# Reading a minibinder's interface with a DUF3006 protein

The target is a DUF3006 domain-containing protein from Cytobacillus, possibly just one domain of it, and the binder has 89 residues. Every structure and every effect on binding described here comes from computer prediction, with nothing measured.

Target sequence: MNKAVIDRMEEGKAVLLVGDDQVEKIIAAHLLPPDSVEGTWLLITMKEDEITEIIIDHEATKAAKERIKQRQAKLLNRGSRFKQD

Starting binder: NVEFQPVGKNRMFAQTDDVDILVTGIEPVEENGKNYLLFKIRMSITDPDGEETDYAMTELVKASPEELERKHYRRIAREVIRRILRKLQ

Co-folded model of the target and the binder:
Amino acid sequence: MNKAVIDRMEEGKAVLLVGDDQVEKIIAAHLLPPDSVEGTWLLITMKEDEITEIIIDHEATKAAKERIKQRQAKLLNRGSRFKQD
Amino acid sequence: NVEFQPVGKNRMFAQTDDVDILVTGIEPVEENGKNYLLFKIRMSITDPDGEETDYAMTELVKASPEELERKHYRRIAREVIRRILRKLQ
Repeated sequence: MNKAVIDRMEEGKAVLLVGDDQVEKIIAAHLLPPDSVEGTWLLITMKEDEITEIIIDHEATKAAKERIKQRQAKLLNRGSRFKQD
Repeated sequence: NVEFQPVGKNRMFAQTDDVDILVTGIEPVEENGKNYLLFKIRMSITDPDGEETDYAMTELVKASPEELERKHYRRIAREVIRRILRKLQ
């Protein structure tokens, strides 16, 4: 199974970033599990370039939210320490 | 490898083993009749000893009229970030 994250959802479509290379893949939004939103991590199975299964990776989604929350806050709160070159 | 994550409207986080990059803003800009996207970026680089150096920068990228639509912003931001990361190697 390949990991992916939902980059955005609009006009009945979803853009996924798939695999370690974060390659864009566009799919119909109705193929997503319920409760999928931007930033949701997924496990996907593909056969011959077609997605055959999509499930939400709840643990990865939760872990990513916490990691990014901490690192994003760090970058935003350290404005006076940034070098300007 | 770089991991990208959307973190809000016009914001995106990117991470490698030793670099954190936050796009804090993406804005359309017109100058001399030409269209651009302005990317506001904060970045932290960790050296092998664990010391972090923080940077604030902007990147100005030429944009077609279609690319000024928000649906393209994160894709273009990813391209900008990949370019920055290549320069760090």

The binder's sheet lies against a target helix that includes R67, I68, R71 and L75, and its first strand reaches target G39 and W41. The binder's helix faces the target's strands around D7, R8 and E24.

Each variant is compared with its parent, the best design so far. Replacements are always in the binder, and target residues are marked as such.

## The sheet and the helix together

What follows from E3D, F13M and K71Q? The variant comes out behind in the prediction, with no reliable placement on the target. In the parent, E3 forms a salt bridge with target R67, F13 rests on target I68 and R71, and K71 makes a backbone hydrogen bond to target R8. Without a pose, the cause stays open.

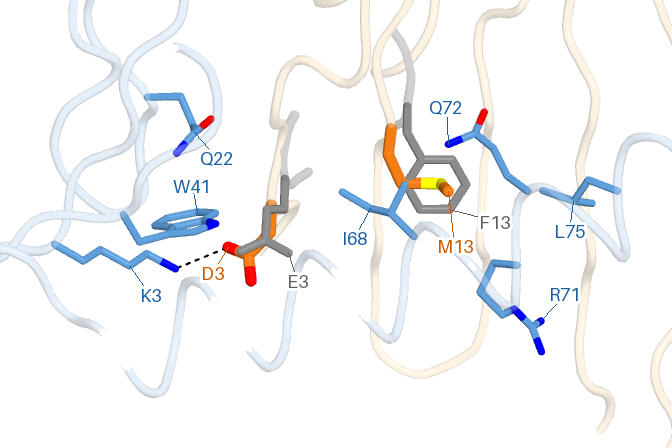
F13M and E3D near target W41, I68 and R71, with old side chains gray, new ones orange and target residues blue. These views use one predicted model apiece and draw its polar contacts as dashes; only those that persist from model to model count as bonds in the text.

How do Q15M, L22G and R78A fare? They are predicted to weaken binding greatly, and the pose is again uncertain. Glycine removes the side chain lying on target Q72, L75 and L76, alanine cannot keep R78's salt bridges to target D7 and E24, and methionine gives up Q15's hydrogen bond to target R67. Any of these could matter.

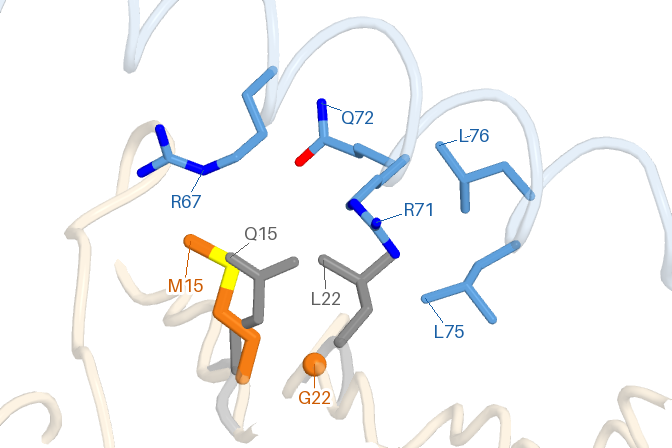
Q15M and L22G laid onto the parent's pose, beside target R67, R71, Q72, L75 and L76.

What about R42L with R74M? The modelled interaction gets stronger, and this variant becomes the parent. L42 packs against target L75, where arginine hydrogen-bonded to the backbone of target L75 and L76. M74 trades a salt bridge with target E38 and a backbone bond to target D7 for packing on target R8. Nearby, binder R75 gains a salt bridge to target E24. Leucine plausibly suits its nonpolar neighbour, but neither replacement is tested alone.

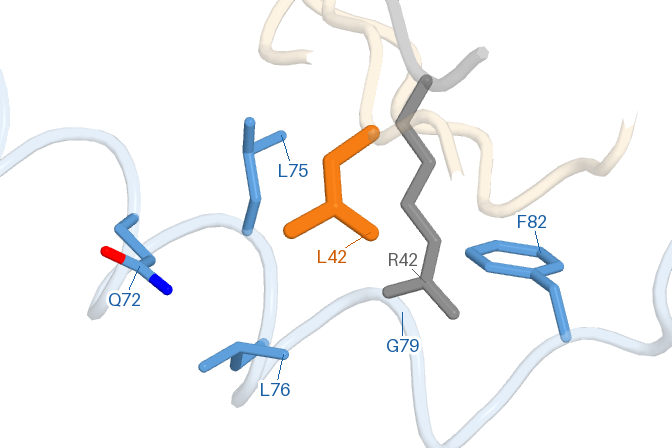
R42L beside target Q72, L75, L76 and F82.

What happens with L60K and M74R? The pair is expected to hurt. R74 recovers its links to target D7 and E38 in place of methionine's packing on target R8, while position 60 has no steady target contact either way. Restored polar contacts do not guarantee a gain, though K60 might act through the binder's own fold.

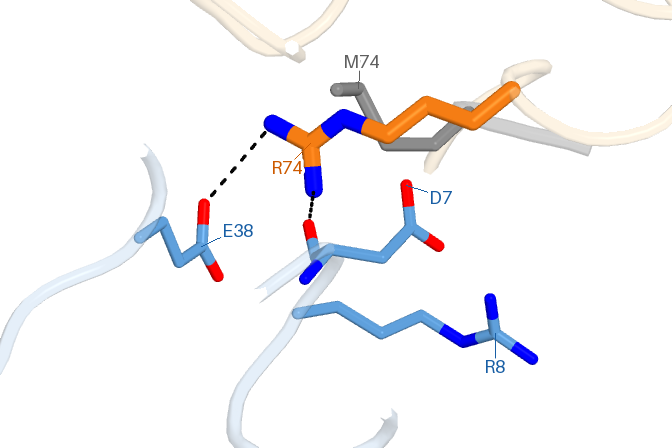
M74R among target D7, R8 and E38.

Where do F13L and H72L leave the design? It comes out behind in the prediction. L13 touches target I68 and R71 just as phenylalanine did, but L72 loses histidine's packing on target R8. That loss is a possible cause.

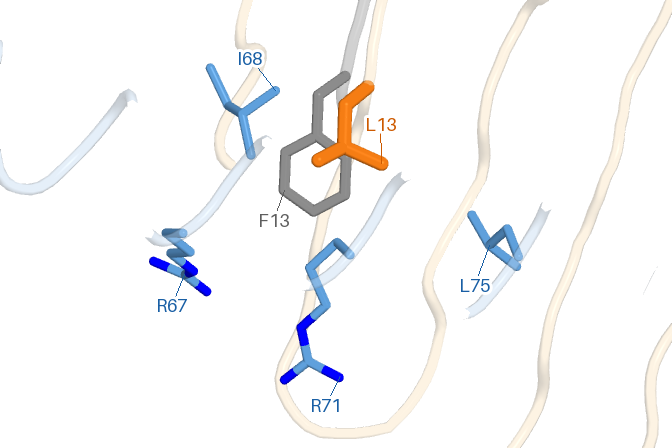
F13L beside target R67, I68, R71 and L75.

What is the effect of F4T, A56I and R78V? Predicted binding is much weaker, and no dependable pose emerges. F4 had a backbone bond to target Q22, and A56 had no steady contact. Valine, like alanine earlier, cannot pair with target D7 and E24, which suggests that binder R78 is an anchor, although other replacements accompany both changes.

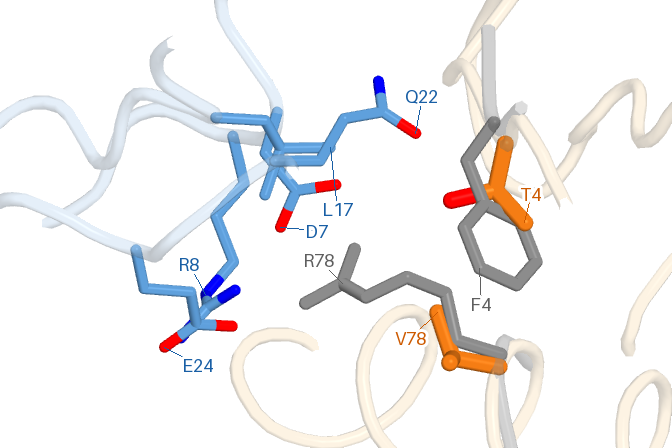
R78V and F4T laid onto the parent's pose, near target D7, R8, L17, Q22 and E24.

## Along the target's helix

How do Q15M, A56L and M57R compare with the parent? The modelled interaction gets weaker. Yet M15 packs on target I68 and R71, where glutamine only grazed the helix, L56 gains a backbone bond with target K83, and R57 pairs with target D85. These added contacts do not explain the result.

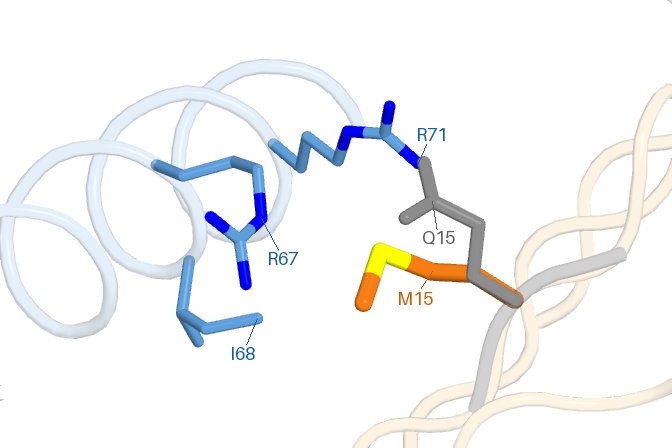
Q15M beside target R67, I68 and R71.

What comes of D18N, L42H and H72Q? Together they are predicted to weaken binding. Position 18 stays clear of the target, and H42 still meets target L75, though histidine is a more polar partner for it. Q72 loses the packing on target R8, and binder R75 loses its salt bridge to target E24. Either face could be responsible.

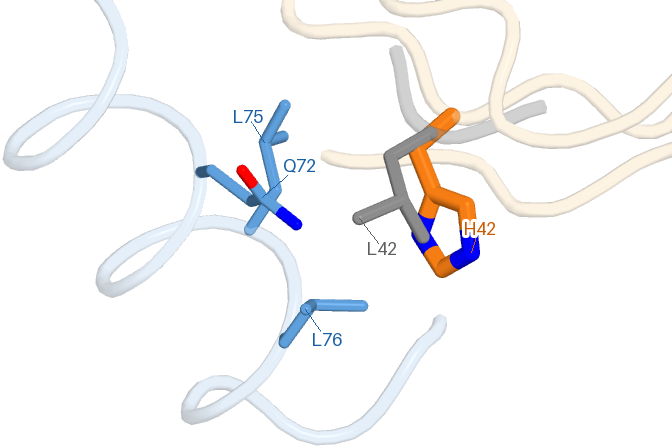
L42H beside target Q72, L75 and L76.

What do E52D and D54W do? They are expected to hurt, though with some doubt. The shorter D52 keeps a salt bridge to target K74 but loses the one to target R78. W54 packs on target K74, L75 and R78 but has no charge to pair with that arginine. Extra packing may not make up for leaving it without both acidic partners.

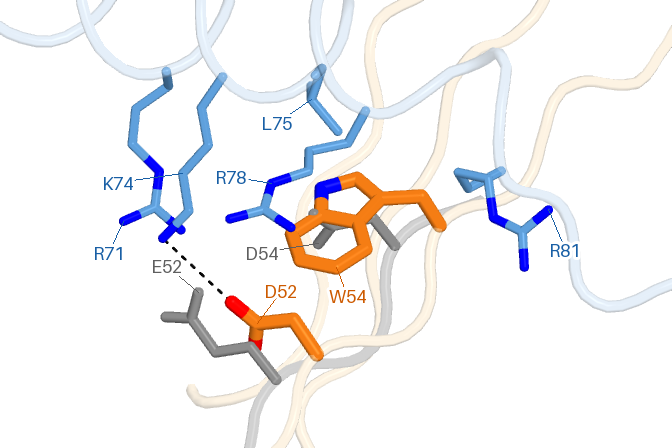
D54W and E52D near target K74, L75, R78 and R81.

How does a variant with K9L, L42F and R75I perform? It falls behind in the prediction. F42 extends its packing from target L75 to target R71 and K74. However, L9 loses a backbone bond to target E38, and I75 swaps the salt bridge with target E24 for packing on target R8. Binder Q5 also loses its hydrogen bond to target W41, so polar losses may outweigh the new packing.

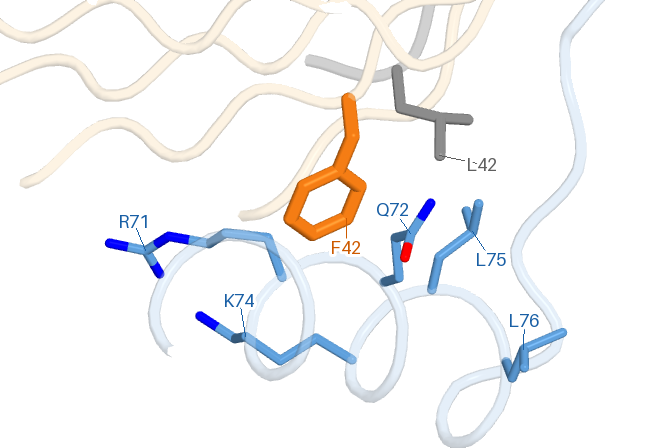
L42F beside target R71, K74, L75 and L76.

## The sheet's first strands and the binder's helix

What results from Q5L, R70K and M74R? The modelled interaction weakens. L5 still packs on target W41 and I68 but cannot make glutamine's hydrogen bonds to target W41 and the backbone of target G39. Position 70 has no steady contact before or after. R74 returns to target D7 and E38, while binder R75 lets go of target E24. The cost could lie in either region.

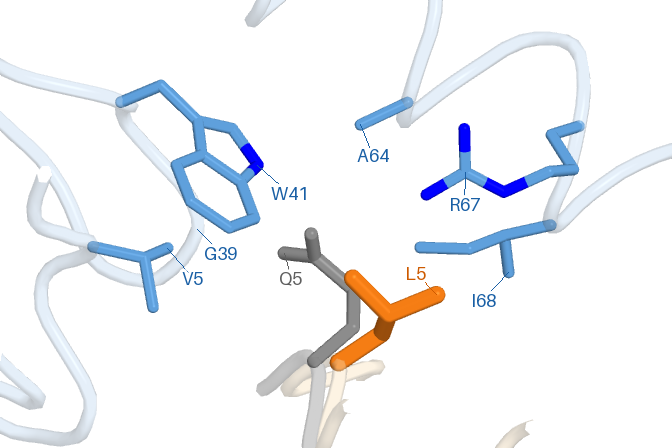
Q5L near target G39, W41 and I68.

What about F13I, Q15L and K71L? They are predicted to strengthen binding, and all carry forward into a new parent. I13 adds target Q72 to its packing on target I68 and R71. L15 settles against target R67 and R71, which glutamine hardly reached, and L71 packs on target E10, where lysine had no steady contact. Arginine and glutamate have nonpolar stems that can support a leucine, which may explain the shared gain.

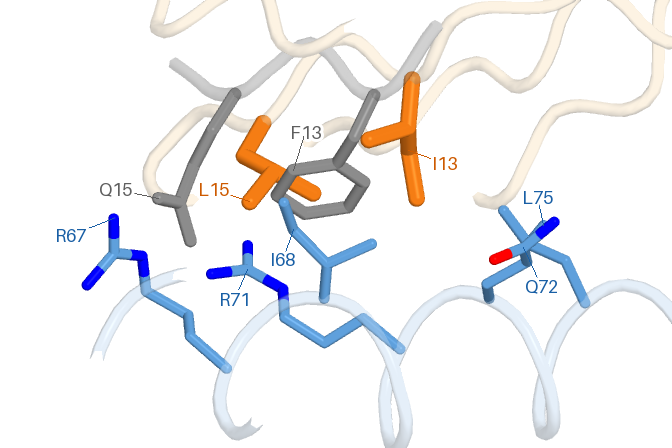
F13I and Q15L against target R67, I68, R71 and Q72.

How do L15A, L71I and M74R change things? The variant comes out far behind in the prediction. A15 no longer reaches target R67 and R71, and binder T16 loses a backbone bond to target R71. I71 exchanges packing on target E10 for a backbone bond to target R8, while R74 pairs with target D7 and E38. Lost packing is a plausible cause.

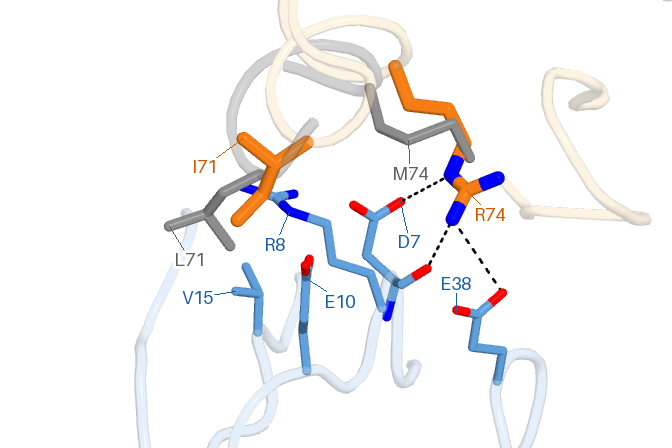
M74R and L71I near target D7, R8, E10 and E38.

And T24S with M74R? Predicted binding is about the same, and the parent stays. Position 24 has no steady target contact. R74 pairs with target E38 and bonds to the backbone of target D7, but sits near the like charge of target R8, so these effects may cancel. Arginine here seems unlikely to explain the previous large drop by itself.

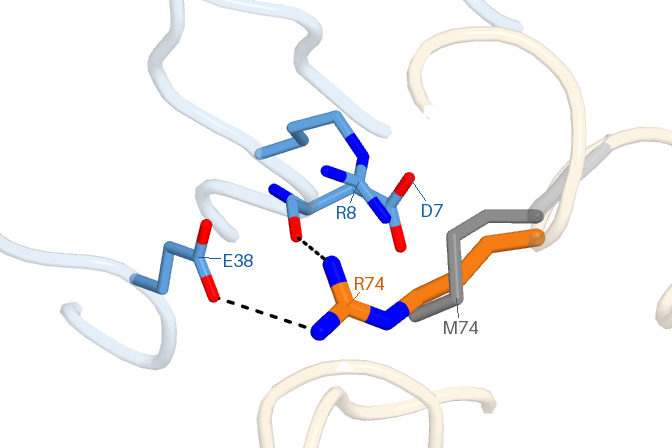
M74R beside target D7, R8 and E38.

What do L38K, P48E and L71F bring? The variant comes out ahead in the prediction and becomes the parent. F71 leaves target E10 to pack on target V15 and I26, and makes a backbone bond to target R8. An aromatic ring suits that nonpolar patch. Positions 38 and 48 make no steady contact, so F71 is the likeliest contributor, though it is not isolated.

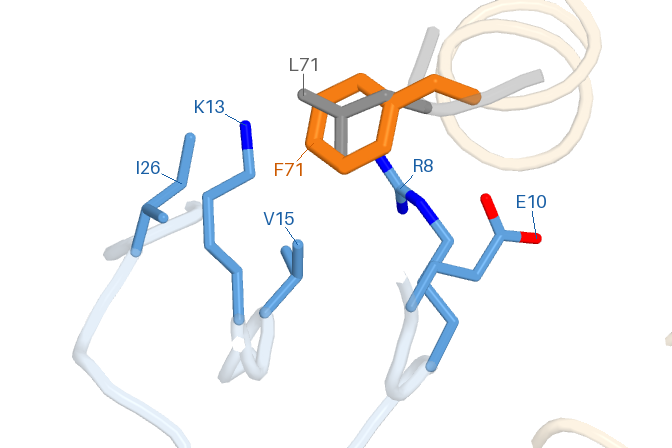
L71F near target R8, E10, V15 and I26.

What is the outcome of L15T, T16L and L22Y? The modelled interaction is essentially unchanged, so the parent is kept. T15 replaces packing on target R67 and R71 with a hydrogen bond to the latter, while L16 loses the backbone bond to that residue. Y22 keeps packing on target Q72 and L75, loses target L76 and adds a hydrogen bond to target Q72. The exchanges may balance.

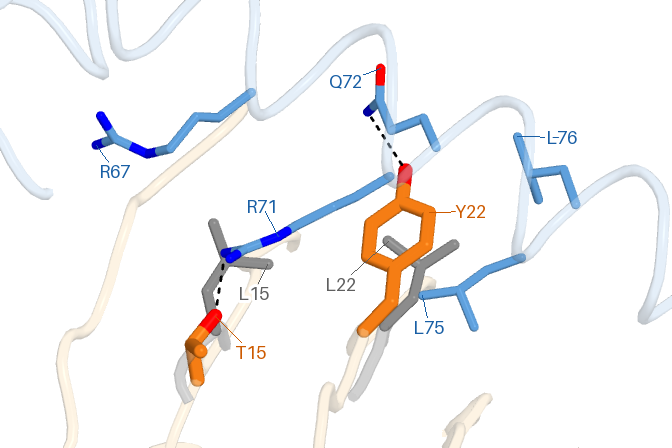
L22Y and L15T beside target R67, R71, Q72, L75 and L76.

What happens with N1Q, L15D and F71K? They are expected to hurt considerably. Position 1 stays away from the target. D15 trades packing for salt bridges with target R67 and R71, and K71 keeps the backbone bond to target R8 but loses target V15 and I26. The new charge pairs apparently cannot make up for the lost packing.

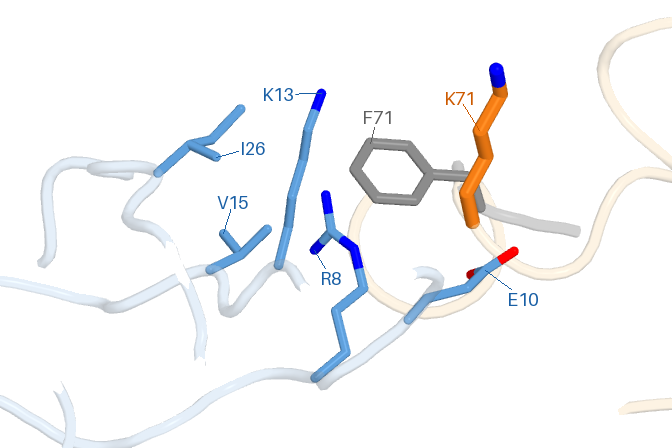
F71K near target R8, E10, V15 and I26.

## What this target wants from a binder

The best design carries F13I, Q15L, L38K, R42L, P48E, K71F and R74M. It comes out far ahead of the start in the prediction, with a confidently modelled interface.

Final binder: NVEFQPVGKNRMIALTDDVDILVTGIEPVEENGKNYLKFKILMSITDEDGEETDYAMTELVKASPEELERFHYMRIAREVIRRILRKLQ

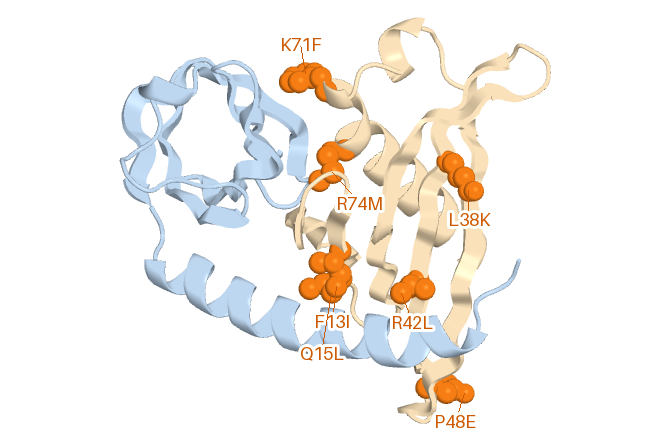
The final complex, with the target pale blue, the binder pale orange and side chains that differ from the start as orange spheres.

Along the target's helix, the predictions favor medium-sized nonpolar side chains: binder I13 and L15 against target R67, I68 and R71, and binder L22 and L42 against target L75 and L76. Threonine at 15 and tyrosine at 22 appear tolerable in combination. Acids at 52 and 54 suit target K74 and R78, and glutamine is worth keeping at 5, beside target W41.

On the binder's helix, the predictions favor phenylalanine at 71 for target V15 and I26, and arginine at 78 for target D7 and E24. H72 and R75 are best retained, while 74 appears to accept methionine or arginine.

They argue against alanine or aspartate at 15, glycine at 22, lysine at 71 and small nonpolar residues at 78. Because every variant combines replacements, each of these preferences remains an inference.